# Covering a greasy helix and a polar rim on a Sphingomonas toxin

What does this site ask of a binder? The target is a toxin from Sphingomonas, and the surface in question has two characters side by side. One is a helical face rich in hydrophobic and aromatic side chains: Ile17, Tyr20, Phe25, Ala28, Val29 and Tyr33, with charged Glu32 and Arg36 at its edge. The other is a polar rim of strand and loop: Gly67, Ser68, His69, His87 and Gln88. A good partner has to bury the first without leaving the second unsatisfied.

The target sequence: MRQLTILPDARDDLRAIEHYSIQEFGVAVADEYMNRIERALDRLLDYPESGPLYPGIRPPVRYLSVGSHHLFYDFDGQRITVARILHQATVPDDWL

The binder is a 64-residue minibinder, and its second helix makes most of the contacts. Each step below makes two substitutions in the best design so far, called the incumbent.

The starting sequence, and first incumbent: MTEEEKEKIREVAKEILKKVKSPEEVDIVIDFLVILLMIEMGFDESKEDEVEEEIKKGYKEYLN

Co-folded model of the target and the binder:
């Protein structure tokens, strides 16, 4: 069975998204947005290679879009590793 | 969606989006605003694209 790991930086990204949405829009809105991210992660477990490669990044990394965020991940055949969850206008670099 | 509902969405969008100081944050705020308005107005998921469209129209009206 495939496994999913969310690295510490991506966990921090999720908490920042949740905190911002609770503060600005309230718990109900935040819960729904976080549910959308969770559903995308569930879909990724079924289709781990569905995310396209992000252009111009080395080493190559895949991403999935949820709302205005890109969920950056890698898949090694058994484990999906989510490295970052960044706003779509953020240009990832070597720090991924 | 009724014209009254569309006008309400556009007015809420103007009020909230006029406070956004960074253009980079506009799309994130629109994402959350879509969810907020769906919840508050009791719309099901079939109306989400229409809500987002009206939010964007309200924002364009503010910019003009």
């Amino acid at each position: 069975m495939r496994q999913l790991t969310i690295l510490p930086d991506a966990r921090d990204d999720l908490r920042a998204i949740e905190h911002y949405s609770i503060q600005e829009f309230g718990v109900a809105v935040a819960d729904e947005y976080m549910n959308r991210i969770e559903r995308a992660l569930d879909r990724l477990l079924d289709y781990p290679e569905s995310g396209p490669l992000y252009p111009g990044i080395r080493p190559p990394v895949r991403y999935l879009s949820v709302g205005s965020h890109h969920l950056f991940y890698d898949f090694d055949g058994q484990r999906i590793t989510v490295a970052r969850i960044l706003h779509q206008a953020t240009v990832p670099d070597d720090w991924l | 969606m009724t014209e009254e509902e569309k006008e309400k969405i556009r007015e809420v969008a103007k009020e909230i989006l006029k406070k956004v100081k960074s253009p980079e944050e506009v799309d994130i705020v629109i994402d959350f605003l879509v969810i907020l308005l769906m919840i508050e107005m009791g719309f099901d998921e079939s109306k989400e694209d229409e809500v987002e469209e009206e939010i964007k129209k309200g924002y364009k009206e503010y910019l003009n």

How firm is any of this? Structures and outcomes alike are computed estimates, and only experiments could confirm them.

## 1. F32Q and E48K

What if Phe32, in helix 2, becomes glutamine while Glu48, in helix 3, becomes lysine? In the incumbent, Phe32 lies against the target's Tyr20, Ser21, Phe25, Val29 and Tyr33, and Glu48 forms a salt bridge with the target's Arg36.

The pair is predicted to bind far more weakly, and the incumbent stays. The model settles on no reliable placement, so the new contacts can't be read. Both changes look unfavorable on simple grounds: a polar amide replaces a ring in a hydrophobic pocket, and a positive charge now faces Arg36. Which one matters more is unknown.

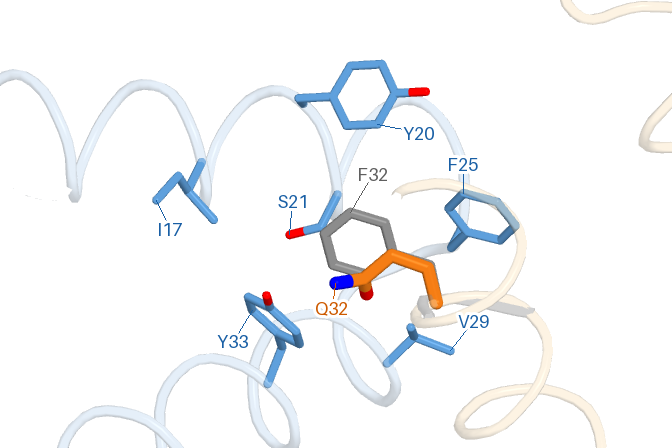
F32Q laid onto the incumbent's pose, with the old side chain gray, the new one orange and the target's Ile17, Tyr20, Ser21, Phe25, Val29 and Tyr33 blue. Only one of the repeated predictions is pictured each time, with dashes for its possible hydrogen bonds; the text counts only contacts that most of the models share.

## 2. E24Y and I35F

Can helix 2 carry more aromatic surface? Here Glu24, which only grazes the target's His87, becomes tyrosine, and Ile35, which nestles among the target's Val29, Glu32, Tyr33 and Arg36, becomes phenylalanine.

Predicted affinity falls sharply, so the incumbent is kept. Again no trustworthy docked arrangement emerges. The space filled by Ile35 may not admit a bulkier ring, though the change at 24 could share the blame.

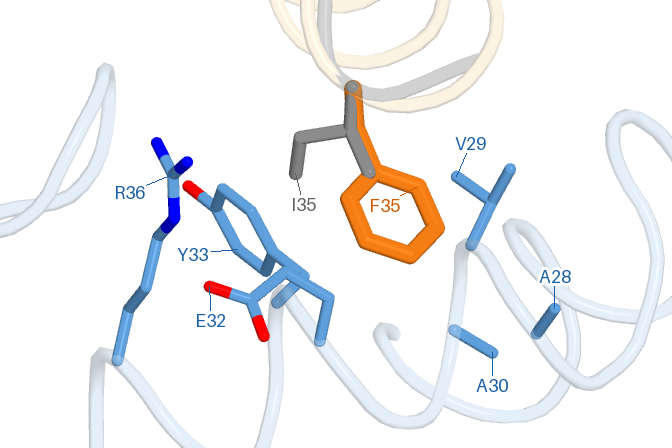
I35F laid onto the incumbent's pose, with the target's Ala28, Val29, Ala30, Glu32, Tyr33 and Arg36.

## 3. E24L and I35Y

What about a ring with a hydroxyl at 35, and an aliphatic side chain at 24? Ile35 still touches Val29, Glu32, Tyr33 and Arg36 of the target, and Glu24 still has only its slight contact with His87.

The predicted effect is strongly negative, and the incumbent stands. The binding pose is too uncertain to interpret. An aromatic residue at 35 has now accompanied two large losses, which fits the idea of limited room, but both steps also removed Glu24, so the case isn't closed.

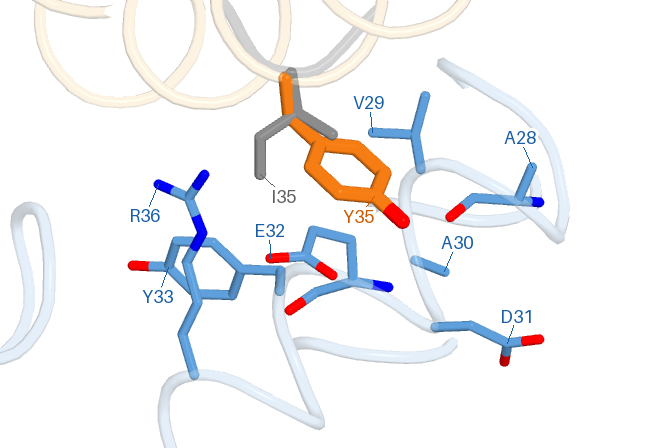
I35Y laid onto the incumbent's pose, with the target's Ala28, Val29, Ala30, Asp31, Glu32, Tyr33 and Arg36.

## 4. L33I and L36T

How much do the leucines further along helix 2 matter? Leu33 makes a faint contact with the target's Phe25, and Leu36 rests on Val29. The first becomes isoleucine, the second threonine.

This version is predicted to bind more weakly, by a plain but not extreme margin, and isn't carried forward. Ile33 has no lasting contact with the target, and Thr36 only skims Phe25 and Val29. Threonine is smaller and more polar than leucine, so it probably covers this hydrophobic patch less well.

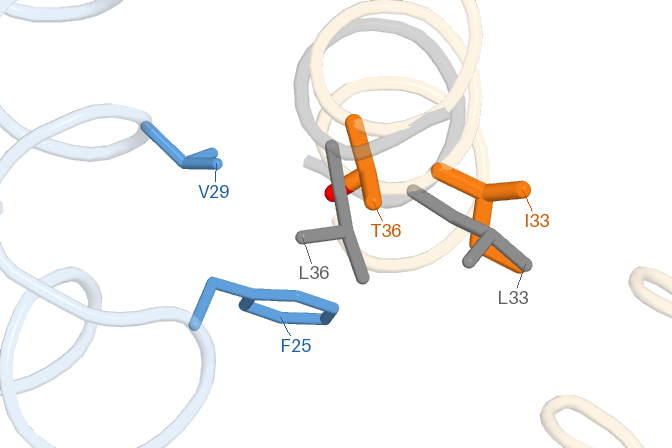
L33I and L36T beside the target's Phe25 and Val29.

## 5. I16T and I28V

What do two modest trims do? Ile16, in helix 1, has no steady contact with the target, while Ile28, in helix 2, leans on His87. They become threonine and valine.

Predicted affinity rises, and this design becomes the incumbent. Thr16 now touches Phe25, and Val28 meets Ser68 as well as His87. The added contacts may help, but the step doesn't show which substitution deserves the credit.

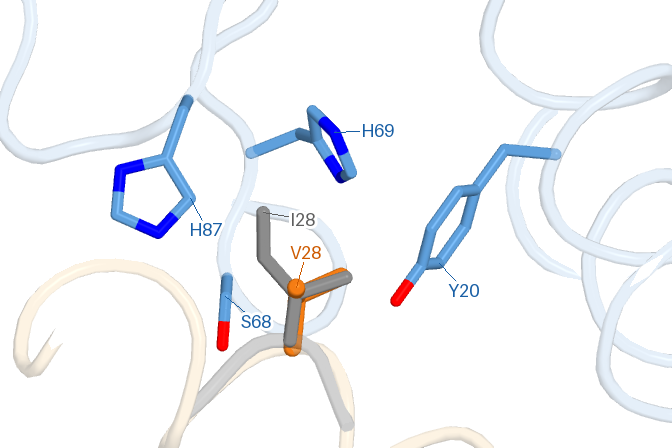
I28V beside the target's Tyr20, Ser68, His69 and His87.

## 6. V28N and F32I

Would an amide suit the polar rim, with a branched aliphatic residue in the pocket? Val28 touches the target's Ser68 and His87; Phe32 covers Tyr20, Ser21, Phe25, Val29 and Tyr33. They become asparagine and isoleucine.

The pair is predicted to bind much more weakly, leaving the incumbent in place. No dependable pose is found. Asparagine gives up hydrophobic surface at 28, a plausible cost, but the effect of Ile32 can't be separated from it.

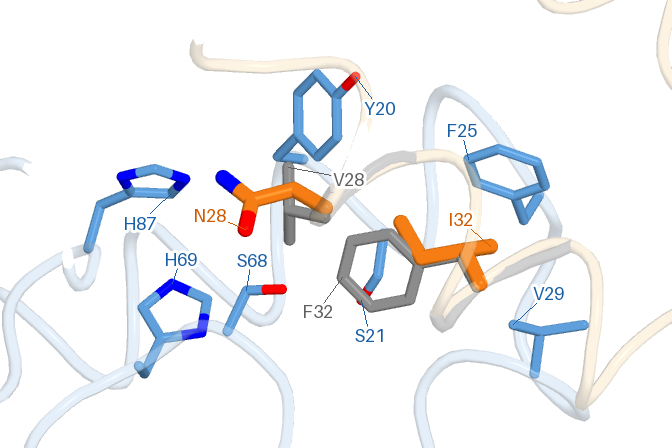
V28N and F32I laid onto the incumbent's pose, with the target's Tyr20, Ser21, Phe25, Val29, Ser68, His69 and His87.

## 7. D31S and E48R

Does the binder need its acids? Asp31, in helix 2, touches the target's Gly67, and its side chain hydrogen-bonds to both Ser68 and the Ser68 backbone. Glu48 holds its salt bridge with Arg36. They become serine and arginine.

Predicted affinity drops steeply, and the incumbent remains. The model can't place this variant with any assurance. Arg48 would bring like charge toward Arg36, and that may be part of the problem; the share due to Ser31 is unresolved.

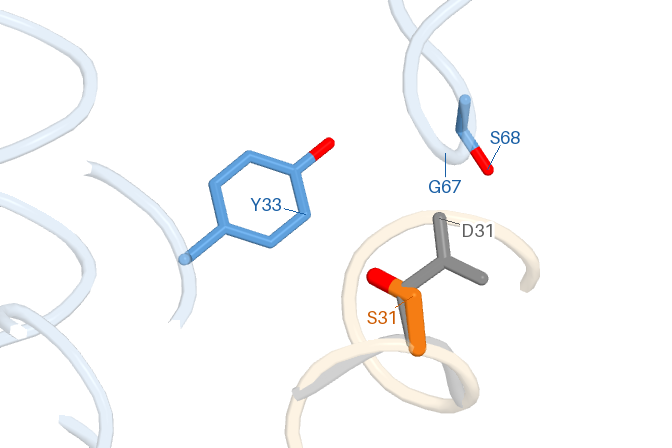
D31S laid onto the incumbent's pose, with the target's Tyr33, Gly67 and Ser68.

## 8. V28F and F32L

What if the large ring moves one turn back along helix 2? Val28, against Ser68 and His87, becomes phenylalanine. Phe32, against Tyr20, Ser21, Phe25, Val29 and Tyr33, becomes leucine.

The predicted effect is positive, and this is the new incumbent. Phe28 now reaches the target's Tyr20, Tyr33 and His69, while Leu32 keeps all five of the old contacts. The binder's Val29 and Leu36 also gain Phe25, though Ile39 lets go of the target's Val29. An aromatic side chain among aromatic neighbors is a likely benefit, but the two substitutions were only tried together.

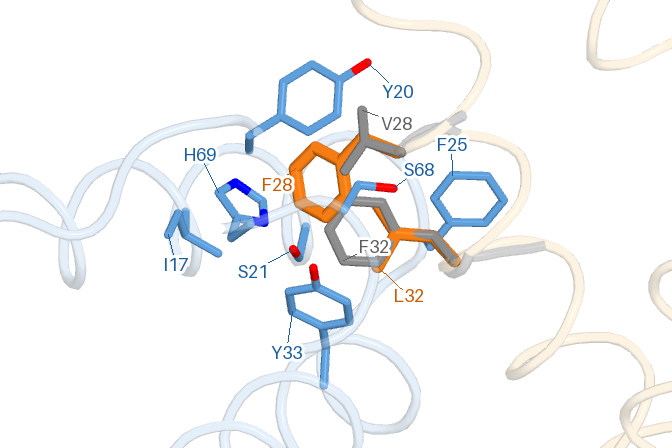
V28F and F32L beside the target's Ile17, Tyr20, Ser21, Phe25, Tyr33, Ser68 and His69.

## 9. F28Y and L32N

Can the same positions gain hydrogen bonds? Phe28 touches Tyr20, Tyr33 and His69 of the target, and Leu32 covers Tyr20, Ser21, Phe25, Val29 and Tyr33. They become tyrosine and asparagine.

This design is predicted to bind far more weakly, and the incumbent holds. The hydrogen bonds do appear: Tyr28's side chain bonds to the backbone of Ile17, its own backbone bonds to Ser68, and Asn32 bonds to Ser21. Tyr28 also keeps its old neighbors and adds His87. But Asn32 loses Tyr20 and Tyr33, and Thr16 and Leu33 both lose Phe25. A polar side chain in the hydrophobic pocket is the likelier cost.

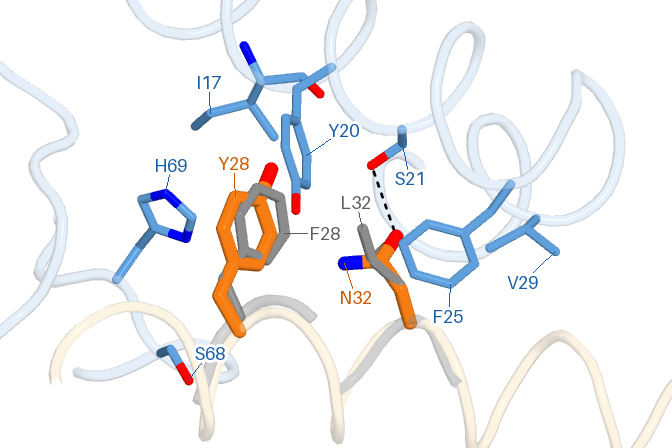
F28Y and L32N beside the target's Ile17, Tyr20, Ser21, Phe25, Val29, Ser68 and His69.

## 10. F28I and I35A

What if both hydrophobic residues shrink? Phe28 sits against the target's Tyr20, Tyr33 and His69, and Ile35 against Val29, Glu32, Tyr33 and Arg36. They become isoleucine and alanine.

Predicted affinity falls a long way, so nothing is carried forward. No believable pose results. Less hydrophobic surface at two contact positions is a reasonable explanation, without saying which loss weighs more.

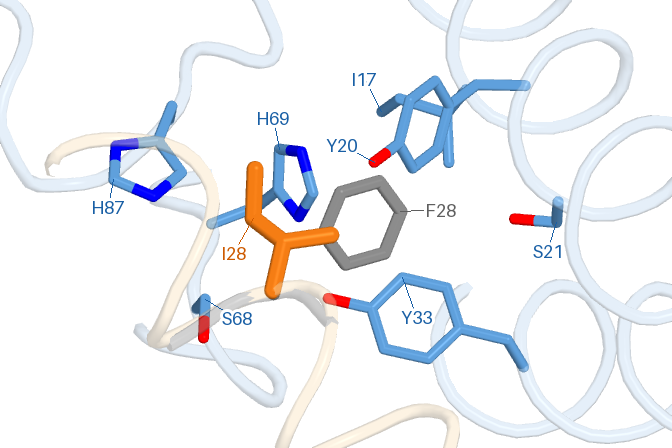
F28I laid onto the incumbent's pose, with the target's Ile17, Tyr20, Ser21, Tyr33, Ser68, His69 and His87.

## 11. E25R and E48I

Are the outlying glutamates replaceable? Glu25, in helix 2, makes only marginal contact with the target's Tyr20; Glu48 pairs with Arg36. They become arginine and isoleucine.

The predicted effect is strongly negative, and the incumbent is unchanged. The pose is again unreliable. One salt bridge and one marginal contact don't readily account for so large a drop, so the cause stays open.

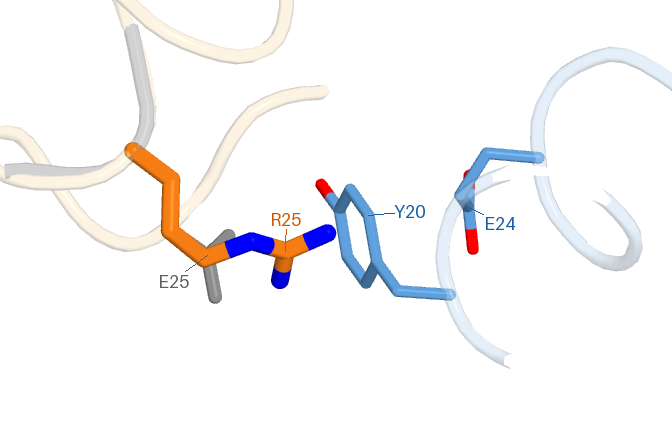
E25R laid onto the incumbent's pose, with the target's Tyr20 and Glu24.

## 12. L36M and Y62L

Does a more flexible side chain work at 36? Leu36 touches the target's Phe25 and Val29, while Tyr62, in helix 3, has no steady contact with the target. They become methionine and leucine.

The new design is predicted to bind more tightly and becomes the incumbent. Met36 keeps the same two neighbors, and Leu62 still makes no lasting contact. The visible gain is elsewhere: the backbone of Phe28 now hydrogen-bonds to Ser68. That may contribute, but the contacts at the changed positions don't explain the improvement.

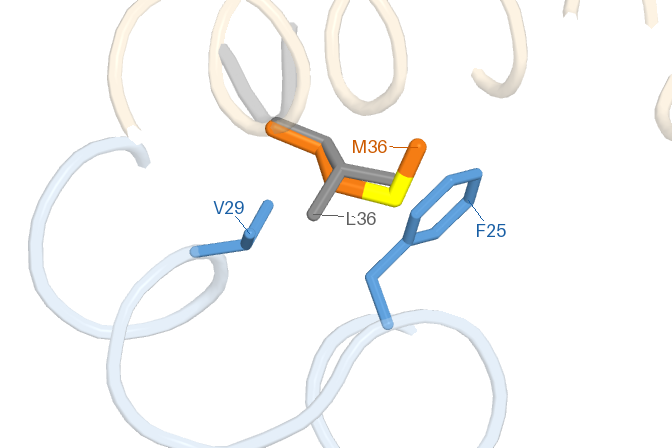
L36M beside the target's Phe25 and Val29.

## 13. F28A and L33V

How much rests on the ring at 28? Phe28 touches Ile17, Tyr20, Tyr33 and His69 of the target, and its backbone hydrogen-bonds to Ser68. Leu33 touches Phe25. They become alanine and valine.

Much weaker binding is predicted, and the incumbent stays. Ala28 retains none of those contacts and meets only His87, whereas Val33 still reaches Phe25. The small alanine probably leaves the aromatic cluster uncovered, although Val33 isn't formally cleared.

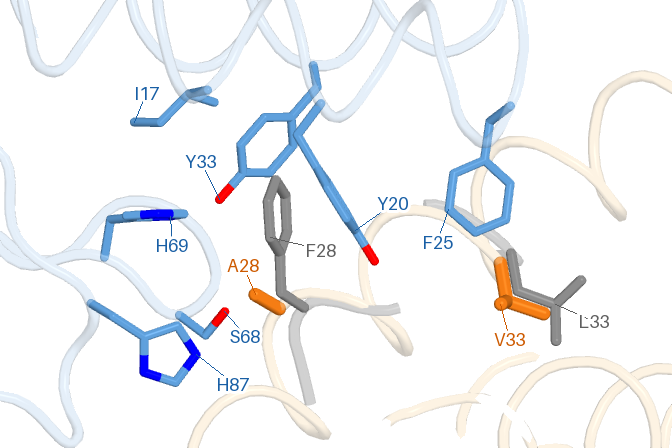
F28A and L33V beside the target's Ile17, Tyr20, Phe25, Tyr33, Ser68, His69 and His87.

## 14. D31Y and L33F

Could two rings do better here? Asp31 touches the target's Tyr33 and Gly67, and its side chain hydrogen-bonds to Ser68 and to that residue's backbone. Leu33 touches Phe25. They become tyrosine and phenylalanine.

Predicted affinity falls heavily, and the incumbent is retained. Tyr31 keeps Tyr33 and Gly67 and gains a hydrogen bond to Arg36, but both bonds to Ser68 vanish, as does the one from Phe28's backbone. Phe33 still meets Phe25. Losing the acid's hold on Ser68 is the probable reason.

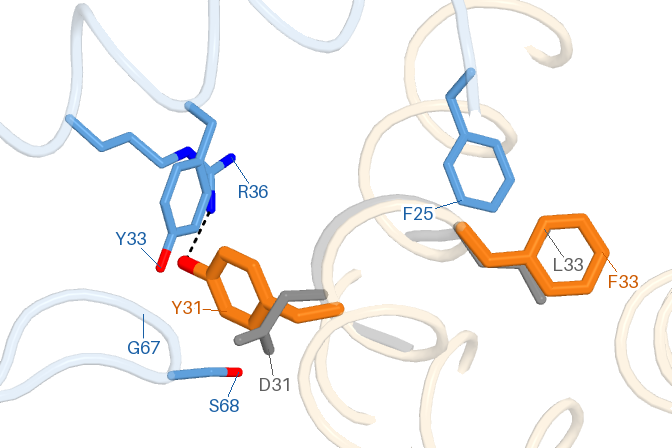
D31Y and L33F beside the target's Phe25, Tyr33, Arg36, Gly67 and Ser68.

## 15. I39Q and E48S

What happens at the edge of the interface? Ile39, near the end of helix 2, touches the target's Ala28, and Glu48 keeps its salt bridge with Arg36. They become glutamine and serine.

Predicted affinity is essentially unchanged, so the incumbent stays. Gln39 still touches Ala28 and adds a side-chain hydrogen bond to its backbone, while Ser48 makes no steady contact. The new bond may offset the lost salt bridge, or neither may count for much.

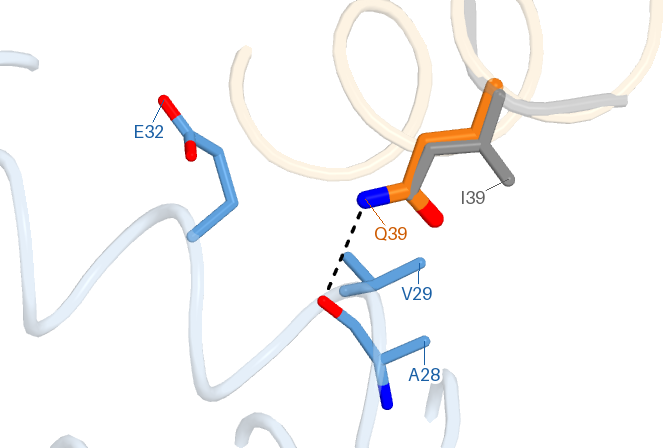
I39Q beside the target's Ala28, Val29 and Glu32.

## 16. F28Y and L32A

Does tyrosine at 28 fare differently with a small residue at 32? Phe28 touches Ile17, Tyr20, Tyr33 and His69, with its backbone bonded to Ser68; Leu32 covers Tyr20, Ser21, Phe25, Val29 and Tyr33. They become tyrosine and alanine.

The pair is predicted to bind far more weakly, and the incumbent survives. No secure pose is available. Alanine offers much less hydrophobic surface than leucine, a likely cost, while Tyr28 has still never been tested without a disruptive partner.

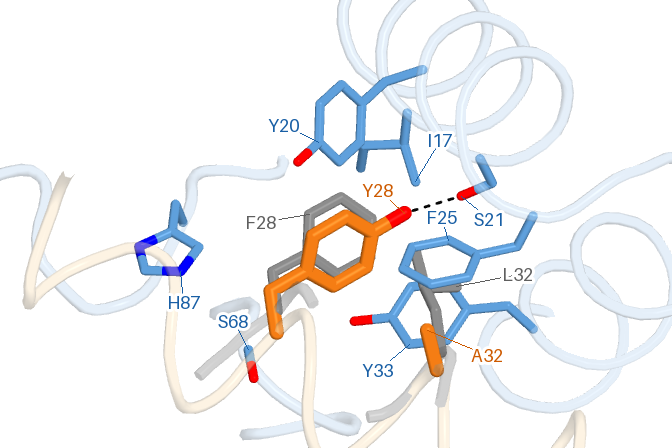
F28Y and L32A laid onto the incumbent's pose, with the target's Ile17, Tyr20, Ser21, Phe25, Tyr33, Ser68 and His87.

## Which design leads?

The best is the design from step 12, predicted to bind far more tightly than the start. It differs by I16T, I28F, F32L, L36M and Y62L.

The final sequence: MTEEEKEKIREVAKETLKKVKSPEEVDFVIDLLVIMLMIEMGFDESKEDEVEEEIKKGYKELLN

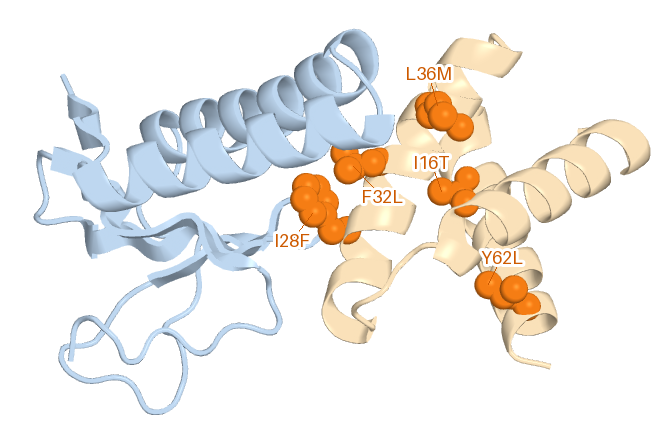
The whole final complex, with the target pale blue, the binder pale orange and the side chains that differ from the start as orange spheres.

## What does this target want from a binder?

The predictions favor a hydrophobic stripe along helix 2, with an acid facing the polar rim. At 28, phenylalanine does best, reaching Ile17, Tyr20, Tyr33 and His69; alanine and asparagine came with large losses, and tyrosine remains unresolved. At 32, leucine or phenylalanine can fill the pocket around Phe25, while versions with glutamine, asparagine or alanine all fell far behind. At 35, isoleucine is the safe choice, since larger rings and alanine both accompanied steep drops. At 36, leucine or methionine looks preferable to threonine.

Asp31 is worth keeping for its hydrogen bonds to Ser68; both replacements coincided with large losses. The edge is less clear. Serine at 48 was tolerated beside Gln39, so the salt bridge to Arg36 may not be essential, but positive charge there is best avoided. Above all, the predictions warn against trading hydrophobic cover for polar groups in the central pocket, even when new hydrogen bonds form. Because substitutions came in pairs, each of these lessons is a lead to test singly.